Engineer: The target is a CUB domain of the Cubilin homolog from Drosophila melanogaster.

Target sequence: CGGVYTAKEGTISESSTANTEPGGVSCEYEIHLAVGEQVVIQFARLELDPLDCLEVLDITDEGGSILQEKICGSDASRLNPPTFTSEFNRLKIKFYARAGSFQLNYRMA

Starting minibinder: GNIEENYYAMHNMIETMTIKELEDYIEAAEDYMDEYEGLIEEAEEEGDEKELKFDEKEYEVLETMLEMTEKRYEEALAAQ

This is the structural model for those sequences.
Amino acid sequence: CGGVYTAKEGTISESSTANTEPGGVSCEYEIHLAVGEQVVIQFARLELDPLDCLEVLDITDEGGSILQEKICGSDASRLNPPTFTSEFNRLKIKFYARAGSFQLNYRMA
Amino acid sequence: GNIEENYYAMHNMIETMTIKELEDYIEAAEDYMDEYEGLIEEAEEEGDEKELKFDEKEYEVLETMLEMTEKRYEEALAAQ
Repeated sequence: CGGVYTAKEGTISESSTANTEPGGVSCEYEIHLAVGEQVVIQFARLELDPLDCLEVLDITDEGGSILQEKICGSDASRLNPPTFTSEFNRLKIKFYARAGSFQLNYRMA
Repeated sequence: GNIEENYYAMHNMIETMTIKELEDYIEAAEDYMDEYEGLIEEAEEEGDEKELKFDEKEYEVLETMLEMTEKRYEEALAAQ
């Protein structure tokens, strides 16, 4: 799971298979567009078990991470429908899941 | 997966949680541990060795996660 996405639009999705691995999965995805371009993401599906979380992070020009959103299973209902626009050209998605799944669409802003 | 990679990921996730998120996470972990205690007993009674090994490992991971989360929770409370 995970990957780097450089196209100006696309779809990222994941399904966790909790029954095959103790402790679930930890996956990282980076949308990396050209300097000066921003990313817009929208979740088409976000399903989280109580111990699952998804984080959205801006990556600064210096390589630092800025946590922009954290959605965990106890609070997944607050994203309906979730849309986020990045501040920088690099946006990272971290997915910590025992049984969750997601699908997001992204485009250049 | 790799248990050490999972513990590292869990540590990072826990560090960004609010006090409310930590409380909810602790409760969820405790509920899962209760569930796995039952699953372990069932697997032992049925002699299902493959299931028993999986359930015991899950219980161990949850126990470690709970300890990490409780430690972070106490640190967060002290910093208020």

All structures and effects on binding here are computed predictions, not measurements.

What does D24R, in the binder's second helix, do?

Analyst: Predicted binding is improved. Aspartate rests against target S74, whereas arginine also reaches target D75 and forms a salt bridge. That charge pairing probably outweighs the loss of two links to target K70, from binder E21 and the T16 backbone. This becomes the baseline.

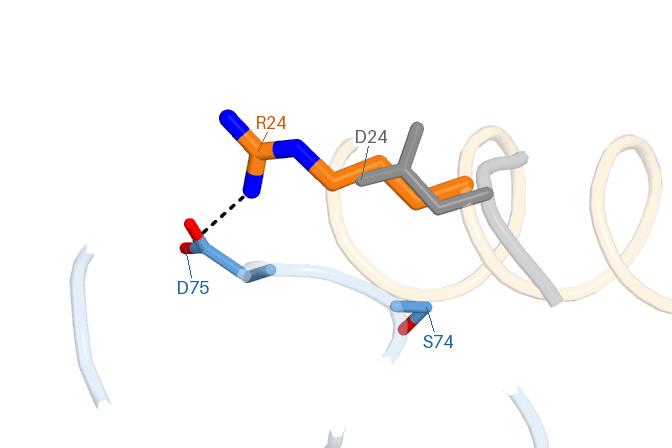
D24R beside target S74 and D75, with the old side chain gray, the new one orange and target residues blue. Here and below, any dashes link polar atoms that lie close in one sampled model; the description keeps to bonds found in a majority of the models.

Engineer: How about L62S in helix 3?

Analyst: Predicted binding is essentially unchanged, so leucine stays. It only grazes target L51 and R98, while serine hydrogen bonds to R98. Losses elsewhere, including binder Y32's hydrogen bond to target D49, may cancel the gain.

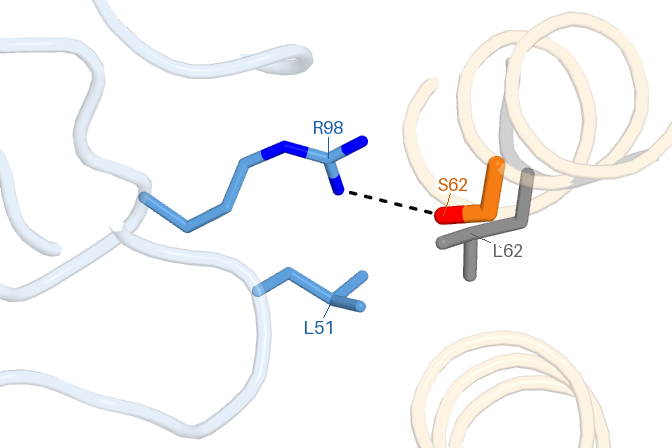
L62S with target L51 and R98.

Engineer: And A28G in helix 2?

Analyst: It ranks far lower. Alanine's methyl group sits against target P50 and L51, but glycine hardly reaches L51. Lost nonpolar contact and a more flexible helix could both contribute.

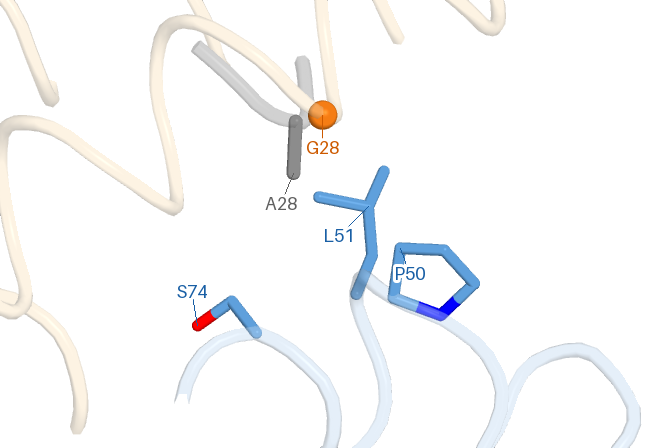
A28G near target P50, L51 and S74.

Engineer: What happens with N6H in helix 1 and Y32A in helix 2?

Analyst: The modelled interface improves, and both join the baseline. Asparagine hydrogen bonds to the backbone of target G24. Histidine lies against target G24 and V25 and hydrogen bonds to S26 and the G23 backbone. Y32A gives up a hydrogen bond to target D49 and most of its packing on P50 and L51. The histidine ring's wider contacts may explain the gain, but neither mutation is tested alone.

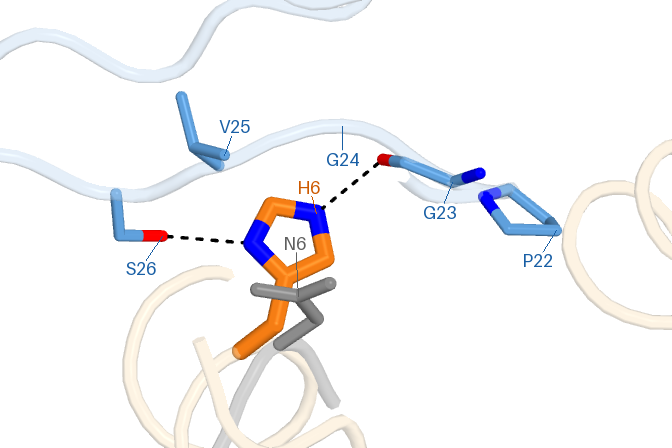
N6H alongside target residues P22 through S26.

Engineer: What does M13F do in helix 1?

Analyst: It is predicted to destabilize the complex greatly. Methionine nestles against target C53 and Y96, with a backbone hydrogen bond to K70. Phenylalanine additionally touches target L54, E55 and K94, but that bond disappears, as does binder H6's bond to target S26. The rigid ring may fit less well than a flexible chain.

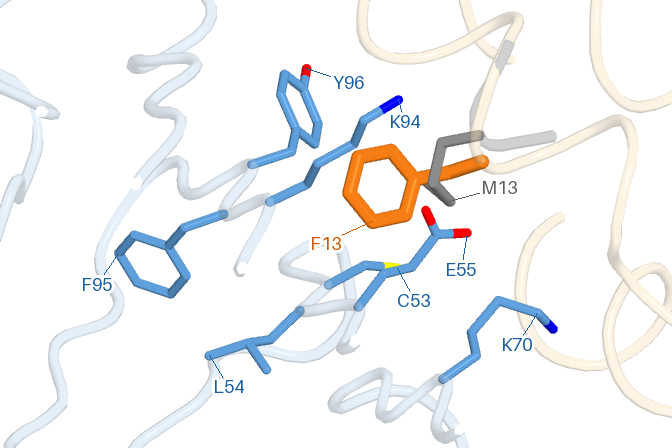
M13F among target C53, E55, K70, K94 and Y96.

Engineer: And A9Y, one turn away?

Analyst: Predicted binding is reduced. Tyrosine keeps alanine's contact with target Y96 and adds S26. The contacts don't explain the drop.

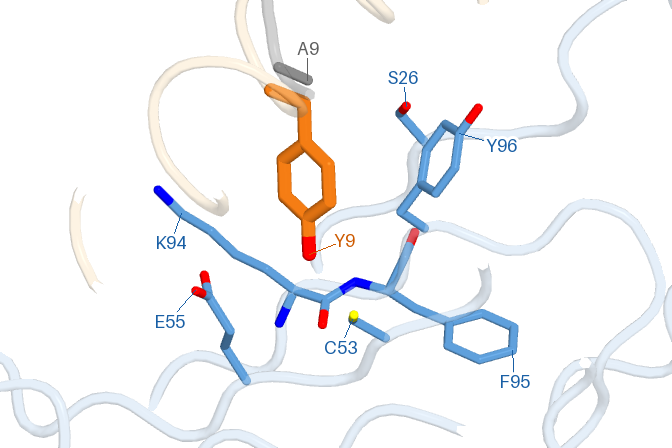
A9Y with target S26 and Y96.

Engineer: What about M17Q, in the loop after helix 1?

Analyst: That ranks far below the baseline. Methionine leans on target K70, while the glutamine variant cannot be placed reliably. A polar amide may be a poor partner for the hydrocarbon stretch of that lysine.

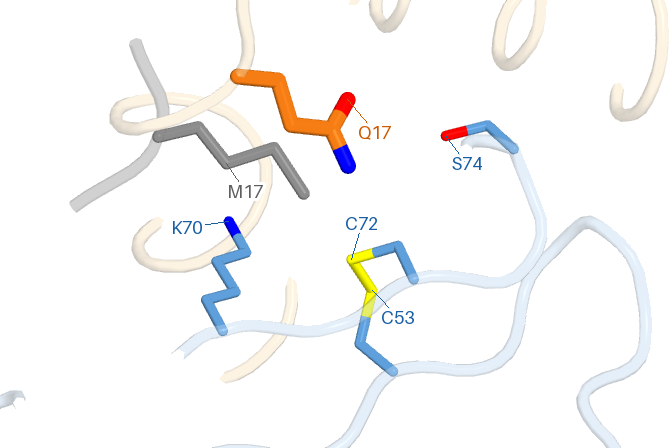
M17Q near target C53, K70, C72 and S74.

Engineer: Suppose M17F is paired with E58N in helix 3?

Analyst: The pair is predicted to bind more weakly. Phenylalanine retains contact with target K70 and adds C72. Asparagine preserves glutamate's contact with target P22 and its hydrogen bond to the G23 backbone, but loses the salt bridge to R98. The missing charge is a plausible cause, though this trial cannot separate the mutations.

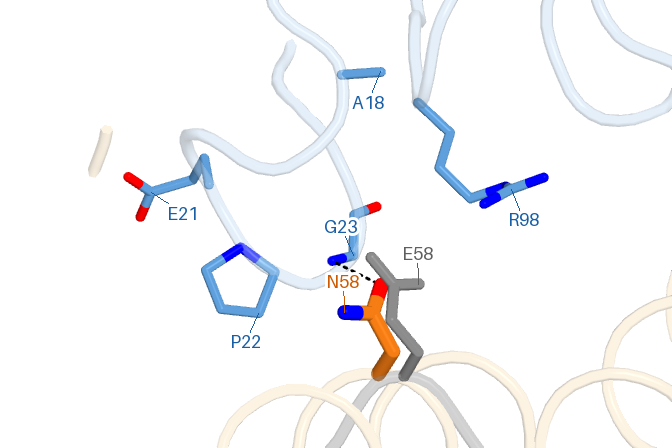
E58N with target P22, G23 and R98.

Engineer: How do K57L and V61I fare in helix 3?

Analyst: They rank about level with the baseline and are not kept. Leucine touches target P22 as lysine does, and isoleucine adds P22 to valine's contact with target G23. This target loop seems to tolerate the extra hydrocarbon without rewarding it.

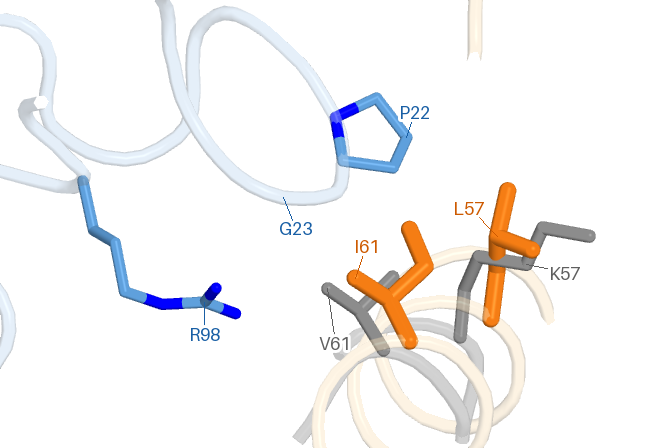
K57L and V61I by target P22, G23 and R98.

Engineer: What about M10W in helix 1 with A28M in helix 2?

Analyst: The modelled interface deteriorates sharply. Tryptophan adds target C53 to methionine's contact with Y96, while binder residue 28 keeps target P50 but trades L51 for S74. Binder M13 loses target Y96, and binder Y25 loses its hydrogen bond to target L51. The added bulk may displace these neighbours.

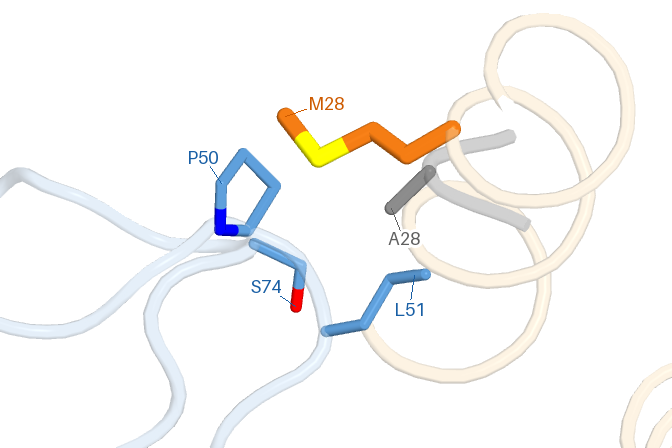
A28M beside target P50, L51 and S74.

Engineer: And Y25M in helix 2?

Analyst: Predicted binding is greatly reduced. Both side chains lie against target L51, but only tyrosine has a hydroxyl to hydrogen bond with its backbone. That suggests nonpolar contact alone is insufficient here.

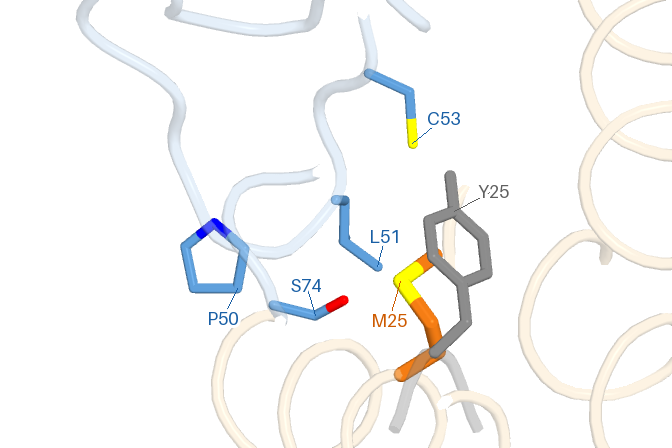
Y25M with target P50, L51, C53 and S74.

Engineer: What does E58L do in helix 3?

Analyst: It ranks lower. Leucine touches target P22 and R98 but can form neither glutamate's salt bridge to R98 nor its hydrogen bond to the G23 backbone. Like the asparagine trial, this points to a preference for negative charge.

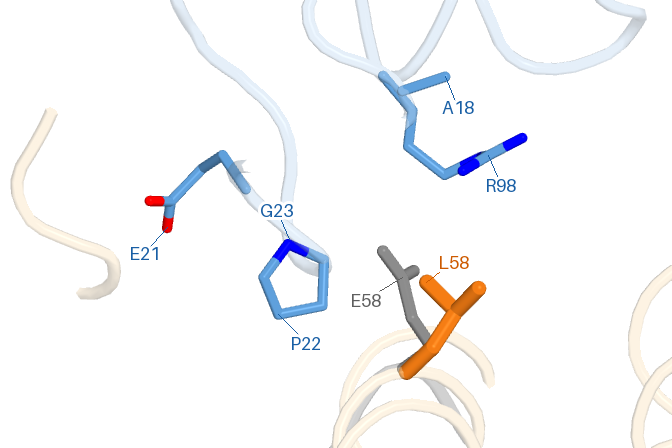
E58L near target P22, G23 and R98.

Engineer: What if A29L in helix 2 comes with K57Y and V61Q in helix 3?

Analyst: That variant is predicted to bind far more weakly. In the baseline, binder A29 skims target L51, while binder K57 and V61 meet target P22 and G23. The variant has no dependable placement, so its contacts cannot identify a cause.

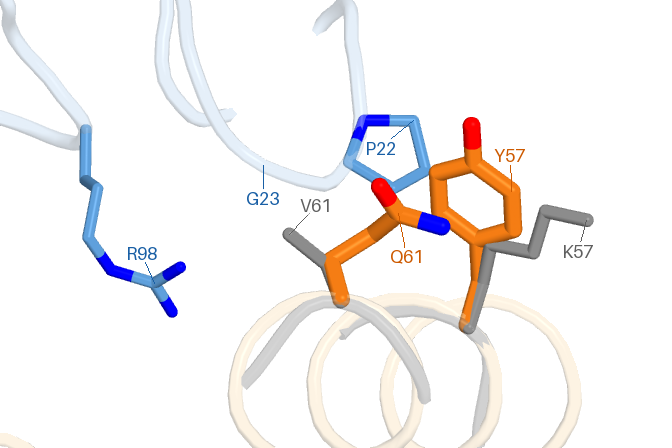
K57Y and V61Q overlaid on the earlier design's pose, with target P22, G23 and R98.

Engineer: How about H6R, R24K and E58M, one in each helix?

Analyst: Together they rank much lower. Arginine keeps histidine's hydrogen bond to target G23 but loses G24, V25 and S26. Lysine preserves the salt bridge to target D75 but leaves S74. Methionine touches target P22 and R98 without glutamate's polar bonds. These losses may add up.

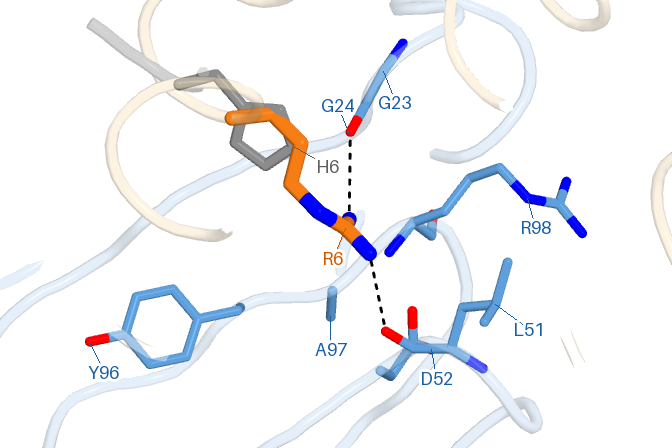
H6R with target G23, G24, Y96 and R98.

Engineer: And A9F in helix 1 with Y25N in helix 2?

Analyst: They are predicted to destabilize the complex severely, leaving its arrangement uncertain. Phenylalanine puts bulk where alanine meets target Y96, and asparagine is probably too short to replace tyrosine at target L51. Either could contribute, judging from earlier trials.

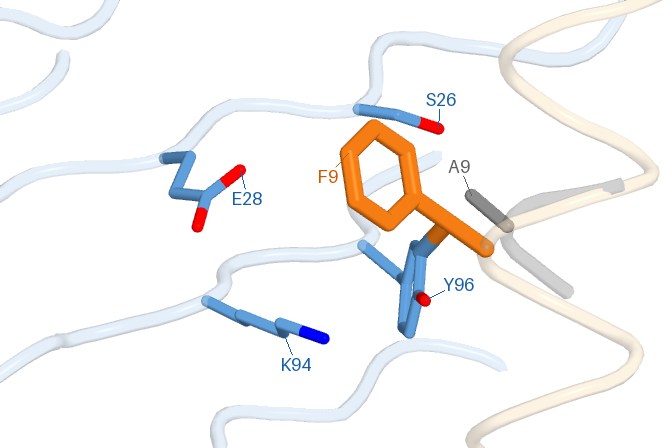
A9F near target S26, E28, K94 and Y96.

Engineer: What comes of Y36F in helix 2 and F54N in helix 3?

Analyst: Predicted binding is about the same, so the baseline stands. Either ring at binder position 36 only brushes target R98. Asparagine gives up most of phenylalanine's contact with target N19 and P22. That patch may matter little, or new links from binder T16 and E21 to target K70 may compensate.

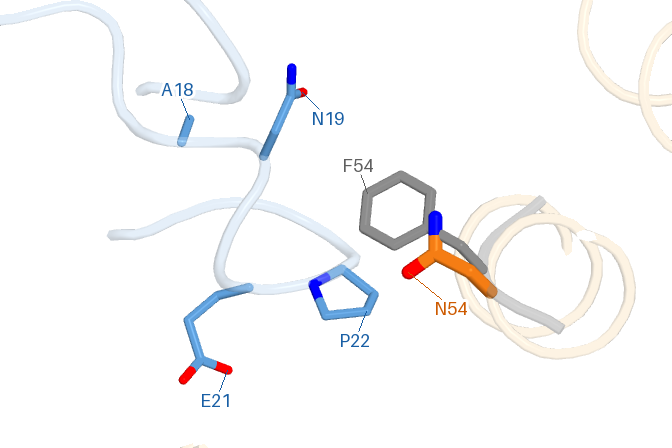
F54N beside target A18, N19, E21 and P22.

Engineer: What about Y8V in helix 1, with D55N and L62I in helix 3?

Analyst: This design is predicted to bind more tightly, and all three are kept. Binder positions 8 and 55 have no persistent target contact before or after. Isoleucine retains leucine's contact with target R98 and adds L51, perhaps because its branching fits better. Binder T16 and E21 also regain their links to target K70, and binder A29 replaces A28 against target L51. No single mutation can take the credit.

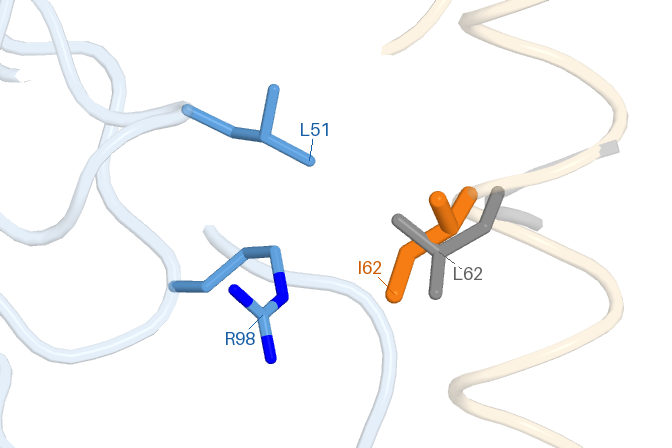
L62I with target L51 and R98.

Engineer: Which design is best overall?

Analyst: The one carrying N6H, Y8V, D24R, Y32A, D55N and L62I. It ranks far higher than the start, and its interface is predicted with confidence.

Final sequence: GNIEEHYVAMHNMIETMTIKELERYIEAAEDAMDEYEGLIEEAEEEGDEKELKFNEKEYEVIETMLEMTEKRYEEALAAQ

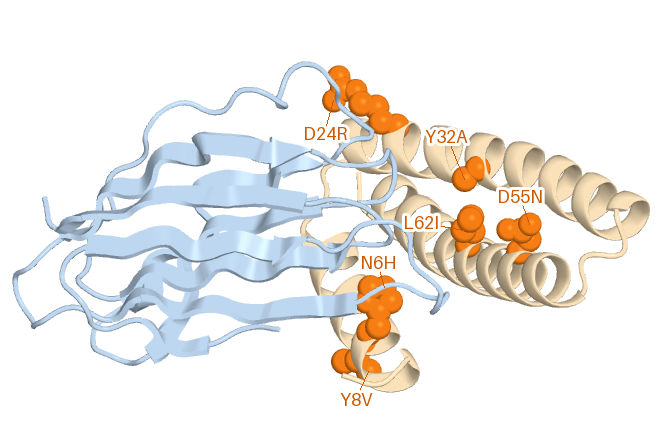
The whole final complex, with the target pale blue, the binder pale orange and side chains that differ from the start as orange spheres.

Engineer: What does this target want from a binder?

Analyst: The predictions favor nonpolar packing on target L51, C53 and Y96, supported by well-placed polar groups. On the binder, single mutations support flexible methionine at 13, small alanines at 9 and 28, methionine at 17 against target K70, and tyrosine at 25 bonding to the target's L51 backbone. They also support complementary charges, with arginine at 24 facing target D75 and glutamate at 58 facing target R98. Histidine at 6 and isoleucine at 62 look useful, though they are favored only as parts of combinations.

The predictions argue against aromatic rings at binder positions 9 and 13, glutamine at 17, glycine at 28, and removing the hydrogen bond at 25 or the charge at 58. Touching more of the target does not by itself improve predicted binding.